# Designing a nanobody against a winged helix-turn-helix protein

The target is a winged helix-turn-helix protein from Alphaproteobacteria.

Target sequence: MAVPVPLRPDYDSASLRFLARRSKDADQTRRLLALAVIYDGSSRSEAAKLGGVGLQVVRDWVLAFNTLGPDGLIGKHAA

Starting nanobody, numbered sequentially along the chain shown: QVQLVESGGGLVQAGGSLRLSCVVSGSISSSDAMGWYRQAPGKQRELVAAISSDGRTLYVDSVKGRFTISKDNAKKTVYLQMNSLKPEDTADYFCNLRNLRNSYYDVWGQGTQVTVSS

The predicted pose of the binder on its target:
């Protein structure tokens, strides 16, 4: 049975939106905003649409965020 | 002026138990969340368990079923009960308080070392 992985309770939608506004990494911004809507009560499908990705990728973002916090959502970029 | 002081770490054999305490001095906001993190040498500090102001919890998979986070609001203390300890649980354990308001911030304790021998 596939149960969605819950987001950590020591952040909330407002804090993720705050962090997204301050991020200098476009991937991190997009991913933070996608997870923020999950904290607001939106479906994982809605978050996937916002992030422009599939459900598996949203799940990967949740796991990385739960482990590393905002730093786990930084994208890889060529300098 | 919030300060966090951890205690309860030490040396324990595999399979044993420890209870960590984190005492908060200063004011706690009703929106503050708390958690326990750990950092082994050469690794990033990682979440172990988090607890929201209203008592919701999350545990990382590696500690589920073995560790329990709890709080006592009257004592302004957060606990981590660690059972069935394994050598891979060896790390510095840090308490965290996160303010979730518009100007949110983190407060960290000094850490308490847990060493689990085989």
């Amino acid at each position: 049975m596939a149960v969605p992985v819950p987001l950590r309770p020591d952040y909330d939608s407002a804090s993720l939106r705050f962090l997204a506004r301050r991020s200098k990494d476009a991937d991190q911004t997009r991913r933070l905003l996608a997870l923020a809507v999950i904290y607001d009560g939106s479906s994982r499908s809605e978050a996937a649409k916002l992030g422009g990705v599939g459900l598996q990728v949203v799940r990967d973002w949740v796991l990385a965020f739960n482990t590393l916090g905002p730093d786990g959502l930084i994208g890889k970029h060529a300098a | 002026q919030v300060q966090l002081v951890e205690s309860g770490g030490g040396l324990v054999q595999a399979g044993g138990s420890l209870r960590l305490s984190c005492v908060v001095s200063g004011s706690i906001s009703s929106s503050d969340a708390m958690g326990w993190y750990r950092q082994a040498p050469g690794k990033q500090r990682e979440l172990v368990a988090a607890i929201s102001s209203d008592g919701r919890t999350l545990y990382v998979d590696s500690v589920k079923g073995r560790f329990t986070i709890s709080k006592d609001n009257a004592k302004k203390t957060v606990y981590l009960q660690m059972n069935s300890l394994k050598p891979e649980d060896t790390a510095d354990y840090f308490c965290n308080l996160r303010n979730l308001r518009n100007s949110y911030y983190d407060v960290w304790g000094q850490g308490t070392q847990v060493t689990v021998s085989s």

All structures and binding outcomes here come from computation, and none has been measured.

## The CDRs and the target's N-terminal loop

Q: What does L100G, in the nanobody's CDR3, do to the starting design?

A: Predicted binding is much weaker. L100 rests against target residues D10, Y11 and D12, and the mutant cannot be placed reliably. Glycine removes the side chain and loosens the backbone, either of which could explain the loss.

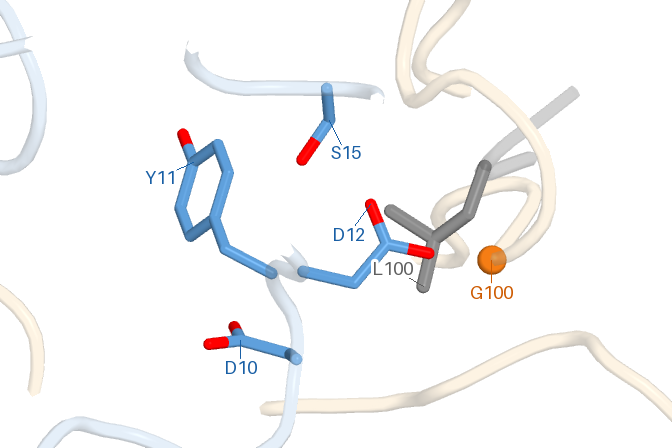
L100G beside target D10, Y11 and D12, with the old side chain gray, the new one orange and target residues blue. Dashes in these pictures mark polar contacts in a single prediction; the text counts only contacts that most of the models share.

Q: How does R56F fare in CDR2?

A: It is a far poorer predicted binder. R56 lies against the target's P9, whereas the mutant has no dependable binding position. A rigid ring may be unable to follow arginine's flexible chain.

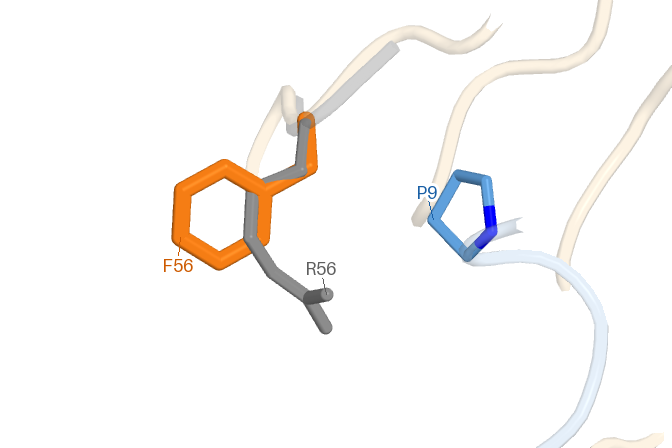
R56F near target P9, overlaid on the earlier design's pose.

Q: What if two leucines become aromatic, with L58F in CDR2 and L100F in CDR3?

A: Predicted affinity is about the same, so the starting design remains the running best. F58 keeps the target's R8 and P9 and trades P6 for N66. F100 keeps Y11 but leaves D10 and D12 for the target helix at S15, F18 and L19. These gains may be offset elsewhere: binder Y37 loses its hydrogen bond to D10, and binder A50 its contact with P9.

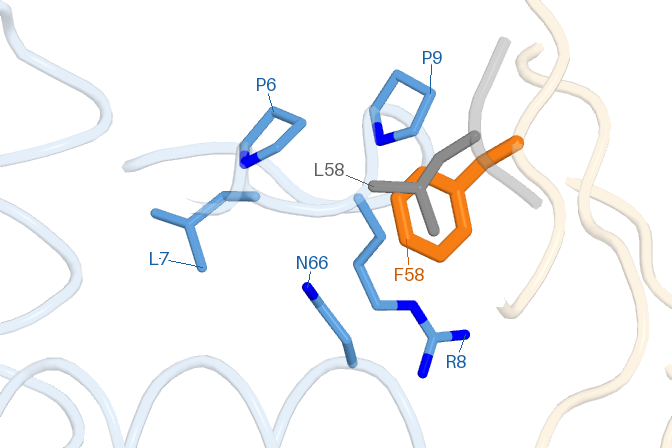
L58F among target P6, R8, P9 and N66.

Q: What comes of pairing R98N with N102Y in CDR3?

A: The pair is predicted to destabilize the complex greatly. Although close to the target's like-charged R8, binder R98 forms a salt bridge with D10 and hydrogen bonds to Y11 and the D10 backbone. N102 has no steady partner. The mutant's placement is uncertain, and losing arginine is the likelier cause, though the pair cannot isolate it.

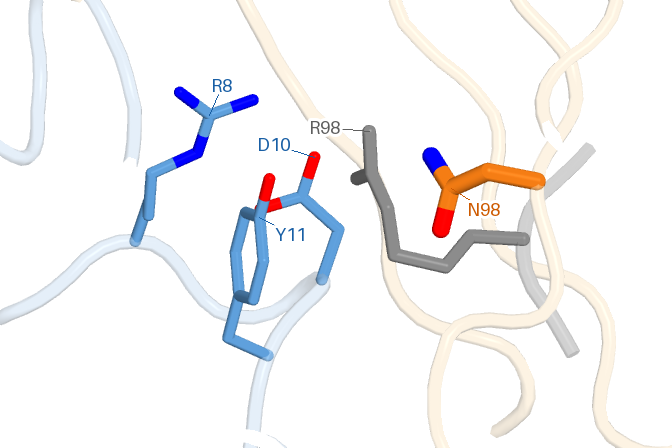
R98N beside target R8, D10 and Y11.

Q: And L58V together with R98F?

A: Predicted affinity is much lower, and no convincing arrangement emerges. Valine shortens a side chain that spans the target's P6, R8 and P9, while phenylalanine cannot supply arginine's polar bonds. Both may contribute.

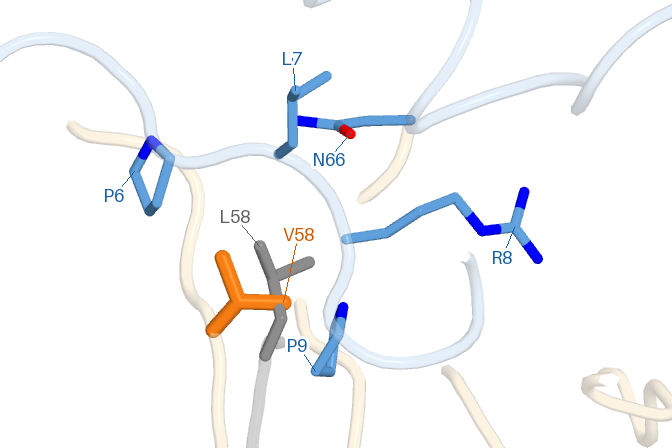
L58V near target P6, R8 and P9.

## The helix at S15 to R22 and the adjoining loop

Q: What happens with S103V and Y104D in CDR3?

A: Predicted binding is stronger, and this mutant becomes the running best. S103 has no lasting contact, but V103 settles against S15, F18 and L19 on the target helix. D104 touches F18, as the tyrosine does, and adds a salt bridge to the target's R22. A nonpolar group meets a largely nonpolar patch and an acid meets a base, so either substitution could help.

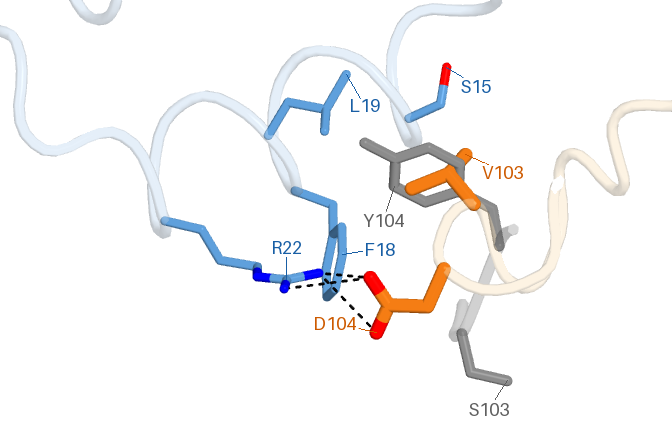
S103V and Y104D at target S15, F18, L19 and R22, with the old binder overlaid on the new pose.

Q: On this new background, what does R98V do alone?

A: The mutant is a much poorer predicted binder, with no trustworthy pose. This time the loss belongs to position 98 alone. Valine probably lacks the reach and hydrogen-bond donors that let arginine engage the target's D10 and Y11.

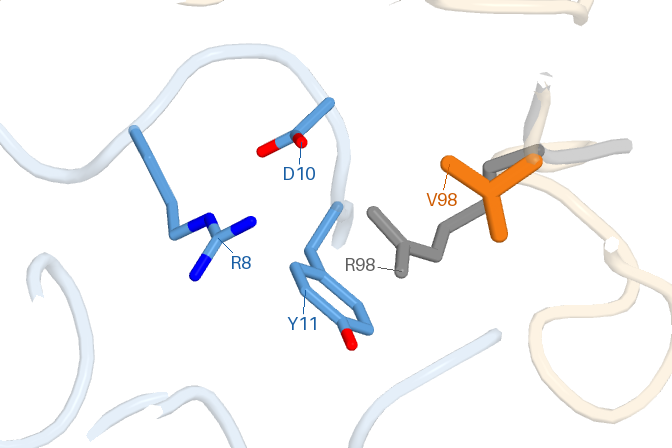
R98V near target R8, D10 and Y11, overlaid on the earlier design's pose.

Q: How about S52A in CDR2 combined with L100Y?

A: Predicted affinity is lower. Alanine preserves serine's contact with target P9. Y100 hydrogen bonds to the P9 backbone and touches D10 and Y11, where leucine touches Y11 and D12. Elsewhere, binder R98 loses its salt bridge, A50 loses target D10, and D104 loses target F18. The large ring may displace its neighbors, though the two substitutions are not separated here.

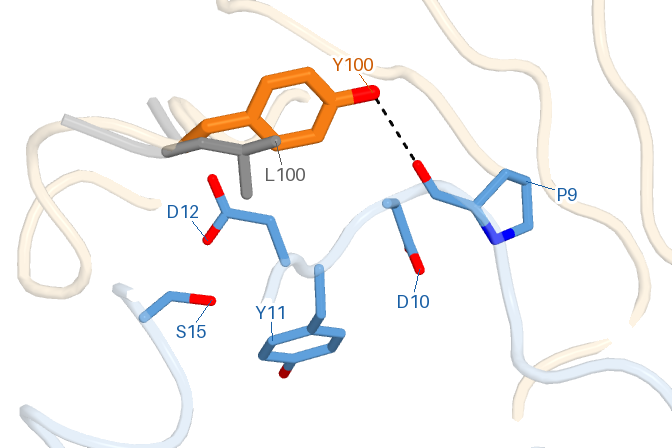
L100Y among target P9, D10, Y11 and D12.

Q: What follows from T57M in CDR2 plus R98Q?

A: Predicted binding is far weaker, and the mutant's position is unresolved. T57 only grazes the target's P9, so suspicion falls on R98Q. Glutamine can donate hydrogen bonds, but it is shorter than arginine and uncharged.

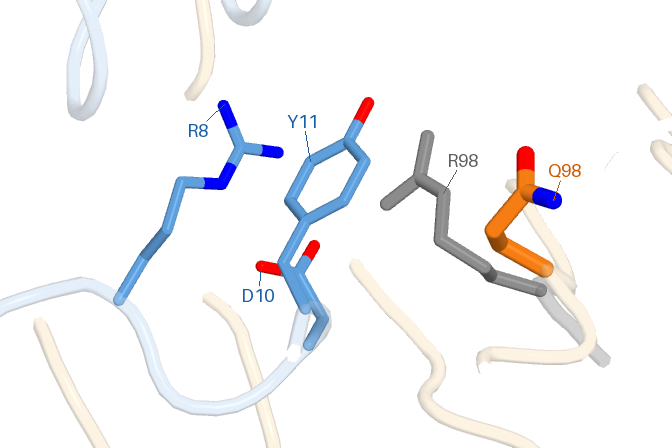
R98Q beside target R8, D10 and Y11, overlaid on the earlier design's pose.

Q: What do S52L and D104S do together?

A: They are predicted to destabilize the complex severely, leaving no reliable structure to inspect. Serine cannot replace D104's salt bridge to target R22, and leucine may crowd target P9.

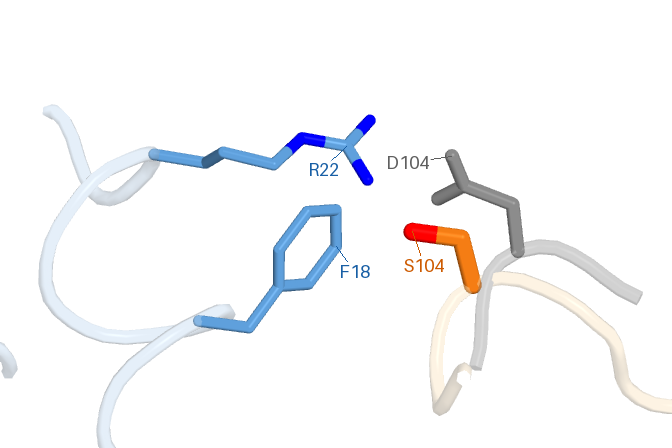
D104S near target F18 and R22, overlaid on the earlier design's pose.

Q: What is the effect of L100V?

A: Predicted affinity is much higher, and V100 joins V103 and D104 in the running best. Valine retains the target's Y11 and D12 and adds D10. Binder R98 now lies against D10 and escapes the nearby charge of R8, although its salt bridge disappears, as does binder A50's contact with D10. Considering the glycine and aromatic mutants too, a compact branched side chain seems to fit this loop best.

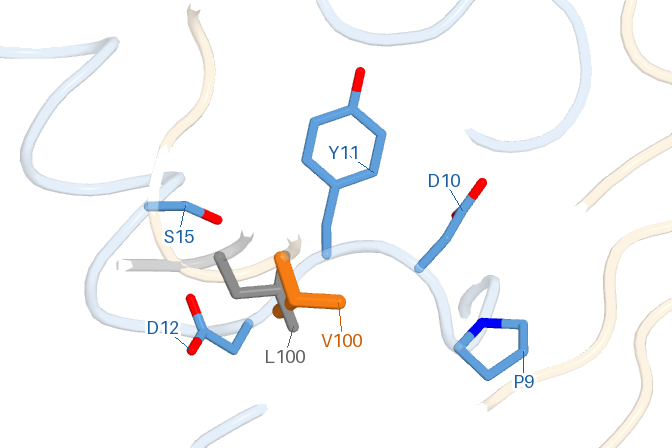
L100V beside target D10, Y11 and D12.

Q: Where do S52V and the reversion V103S lead?

A: To a far poorer predicted binder. S103 still touches the target's F18 and L19 but loses S15 and offers less nonpolar surface. V52 reaches D10 as well as P9, while binder A50 loses P9. Either change could be responsible, and the return of R98's salt bridge does not compensate.

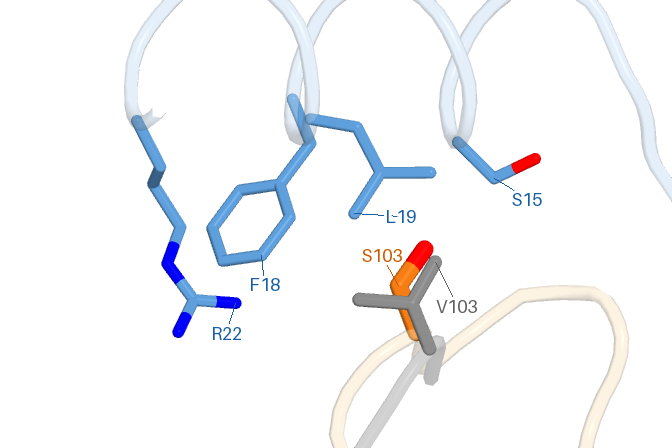
V103S facing target S15, F18 and L19.

Q: What does one extra carbon do in V103I?

A: Predicted binding is weaker. Isoleucine meets the same target residues, S15, F18 and L19, so the local contacts do not explain it. Binder R98 regains its salt bridge and a hydrogen bond to Y11, but loses its bond to the D10 backbone and approaches R8 again. The added bulk may shift CDR3.

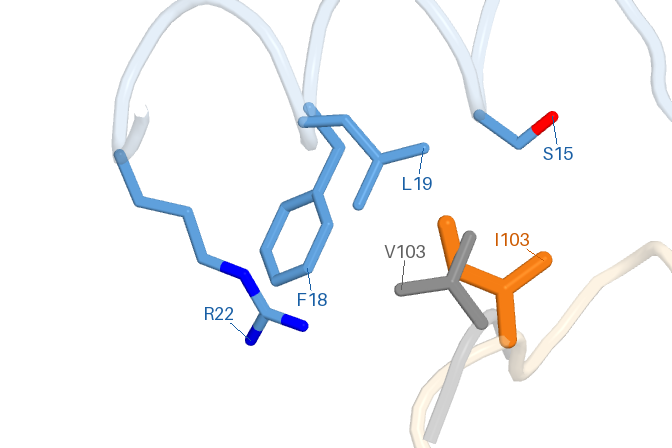
V103I facing target S15, F18 and L19.

## CDR2 around P9, and the far end of CDR3

Q: How do the neighboring substitutions S52I and T57W fare?

A: Predicted affinity is far lower. I52 adds target D10 to its P9 contact, and W57, like threonine, merely brushes P9. The nanobody's framework residue L47 loses target N66, suggesting that extra bulk in CDR2 may tilt the binder.

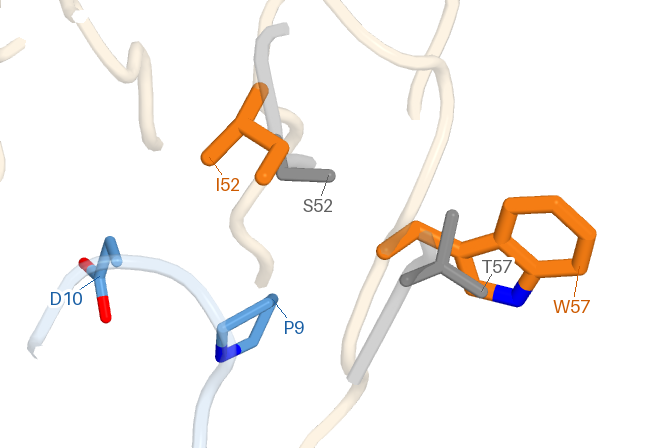
S52I and T57W near target P9 and D10.

Q: What about S52W by itself?

A: It is predicted to destabilize the complex greatly, and no credible pose is found. Serine sits against the target's P9, in a space probably too tight for tryptophan.

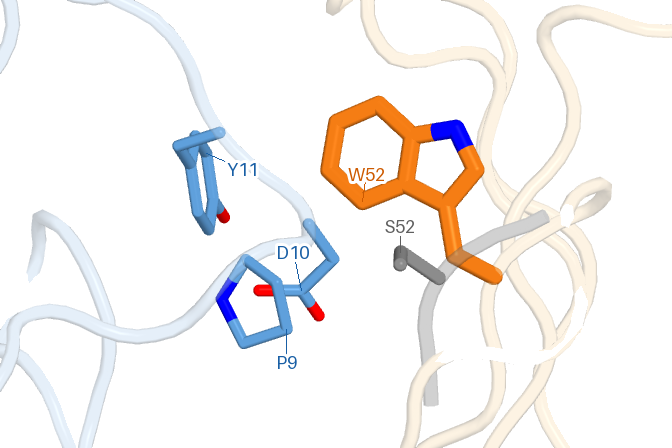
S52W beside target P9, D10 and Y11.

Q: What happens when S52A is paired with D106S in CDR3?

A: The mutant is a better predicted binder, and both substitutions enter the running best. A52 touches target P9 just as serine does, and position 106 has no steady contact before or after. The contacts therefore do not explain the gain, and neither substitution can take sole credit.

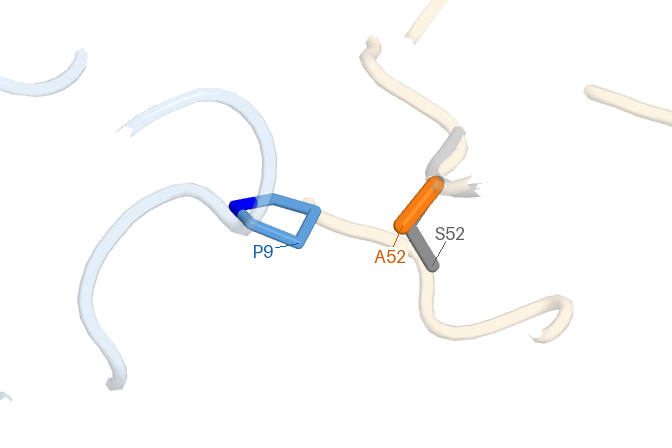
S52A next to target P9.

Q: What results from A52D with the reversion D104Y?

A: Predicted binding is much weaker, with no well-defined complex. Aspartate puts a charge where alanine meets the target's nonpolar P9, and tyrosine gives up the salt bridge to target R22. Either could be costly.

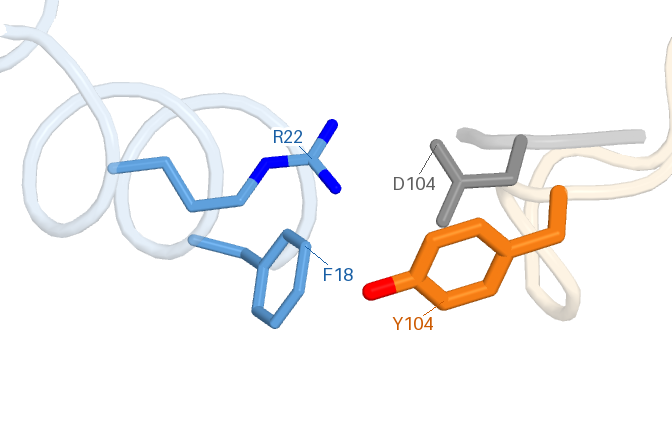
D104Y near target F18 and R22, overlaid on the earlier design's pose.

Q: And A52N with L58S?

A: This is a much poorer predicted binder. N52 still touches target P9, but S58 keeps only P9, dropping leucine's contacts with P6, R8 and N66. Binder L47 also loses target T67, and R56 loses P9. The missing leucine surface is a plausible cause, though asparagine may contribute.

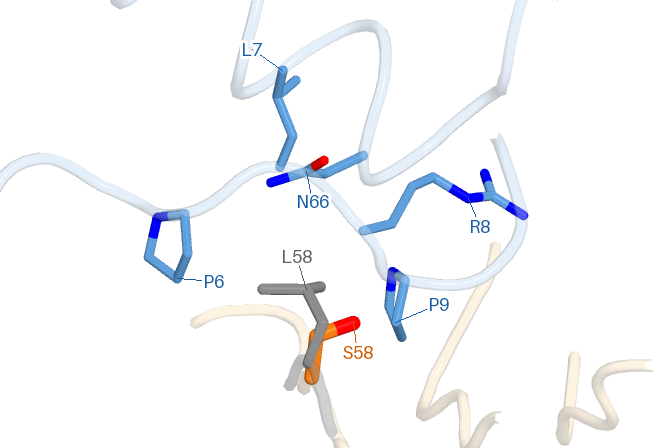
L58S among target P6, R8, P9 and N66.

## The whole interface

The best design overall carries S52A, L100V, S103V, Y104D and D106S. Its predicted binding is much stronger than the starting design's, and its interface is modelled with confidence.

Final sequence: QVQLVESGGGLVQAGGSLRLSCVVSGSISSSDAMGWYRQAPGKQRELVAAIASDGRTLYVDSVKGRFTISKDNAKKTVYLQMNSLKPEDTADYFCNLRNVRNVDYSVWGQGTQVTVSS

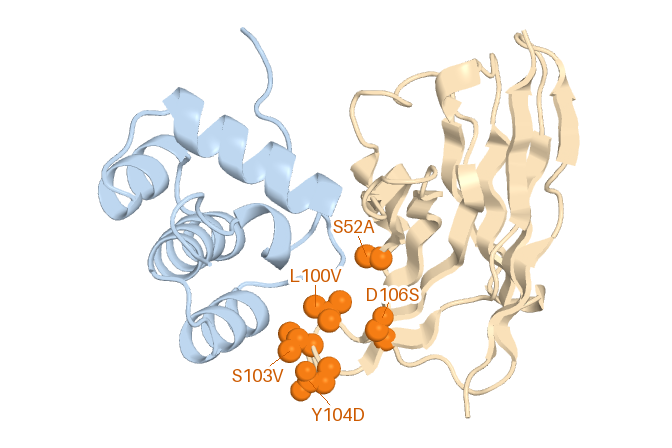
The final complex, with the target pale blue, the binder pale orange and side chains that differ from the start as orange spheres.

The predictions favor a binder that covers the target's loop from P6 to D12 and reaches the adjoining helix, while framework residues Q44, E46 and L47 rest along target N66 to L68. At the loop, they favor arginine at binder position 98, hydrogen bonded to the D10 backbone, and a compact valine at 100. Around the target's P9, they favor a small residue at 52, arginine at 56 and a sizeable nonpolar side chain such as leucine at 58. At the helix, the preferred pairing is valine at 103 against F18 and L19, with aspartate at 104 opposite R22.

The predictions argue against replacing R98, going larger than alanine or serine at 52, or shortening L58, although several of those substitutions appear only in pairs. They also disfavor phenylalanine at 56, glycine at 100 and isoleucine at 103.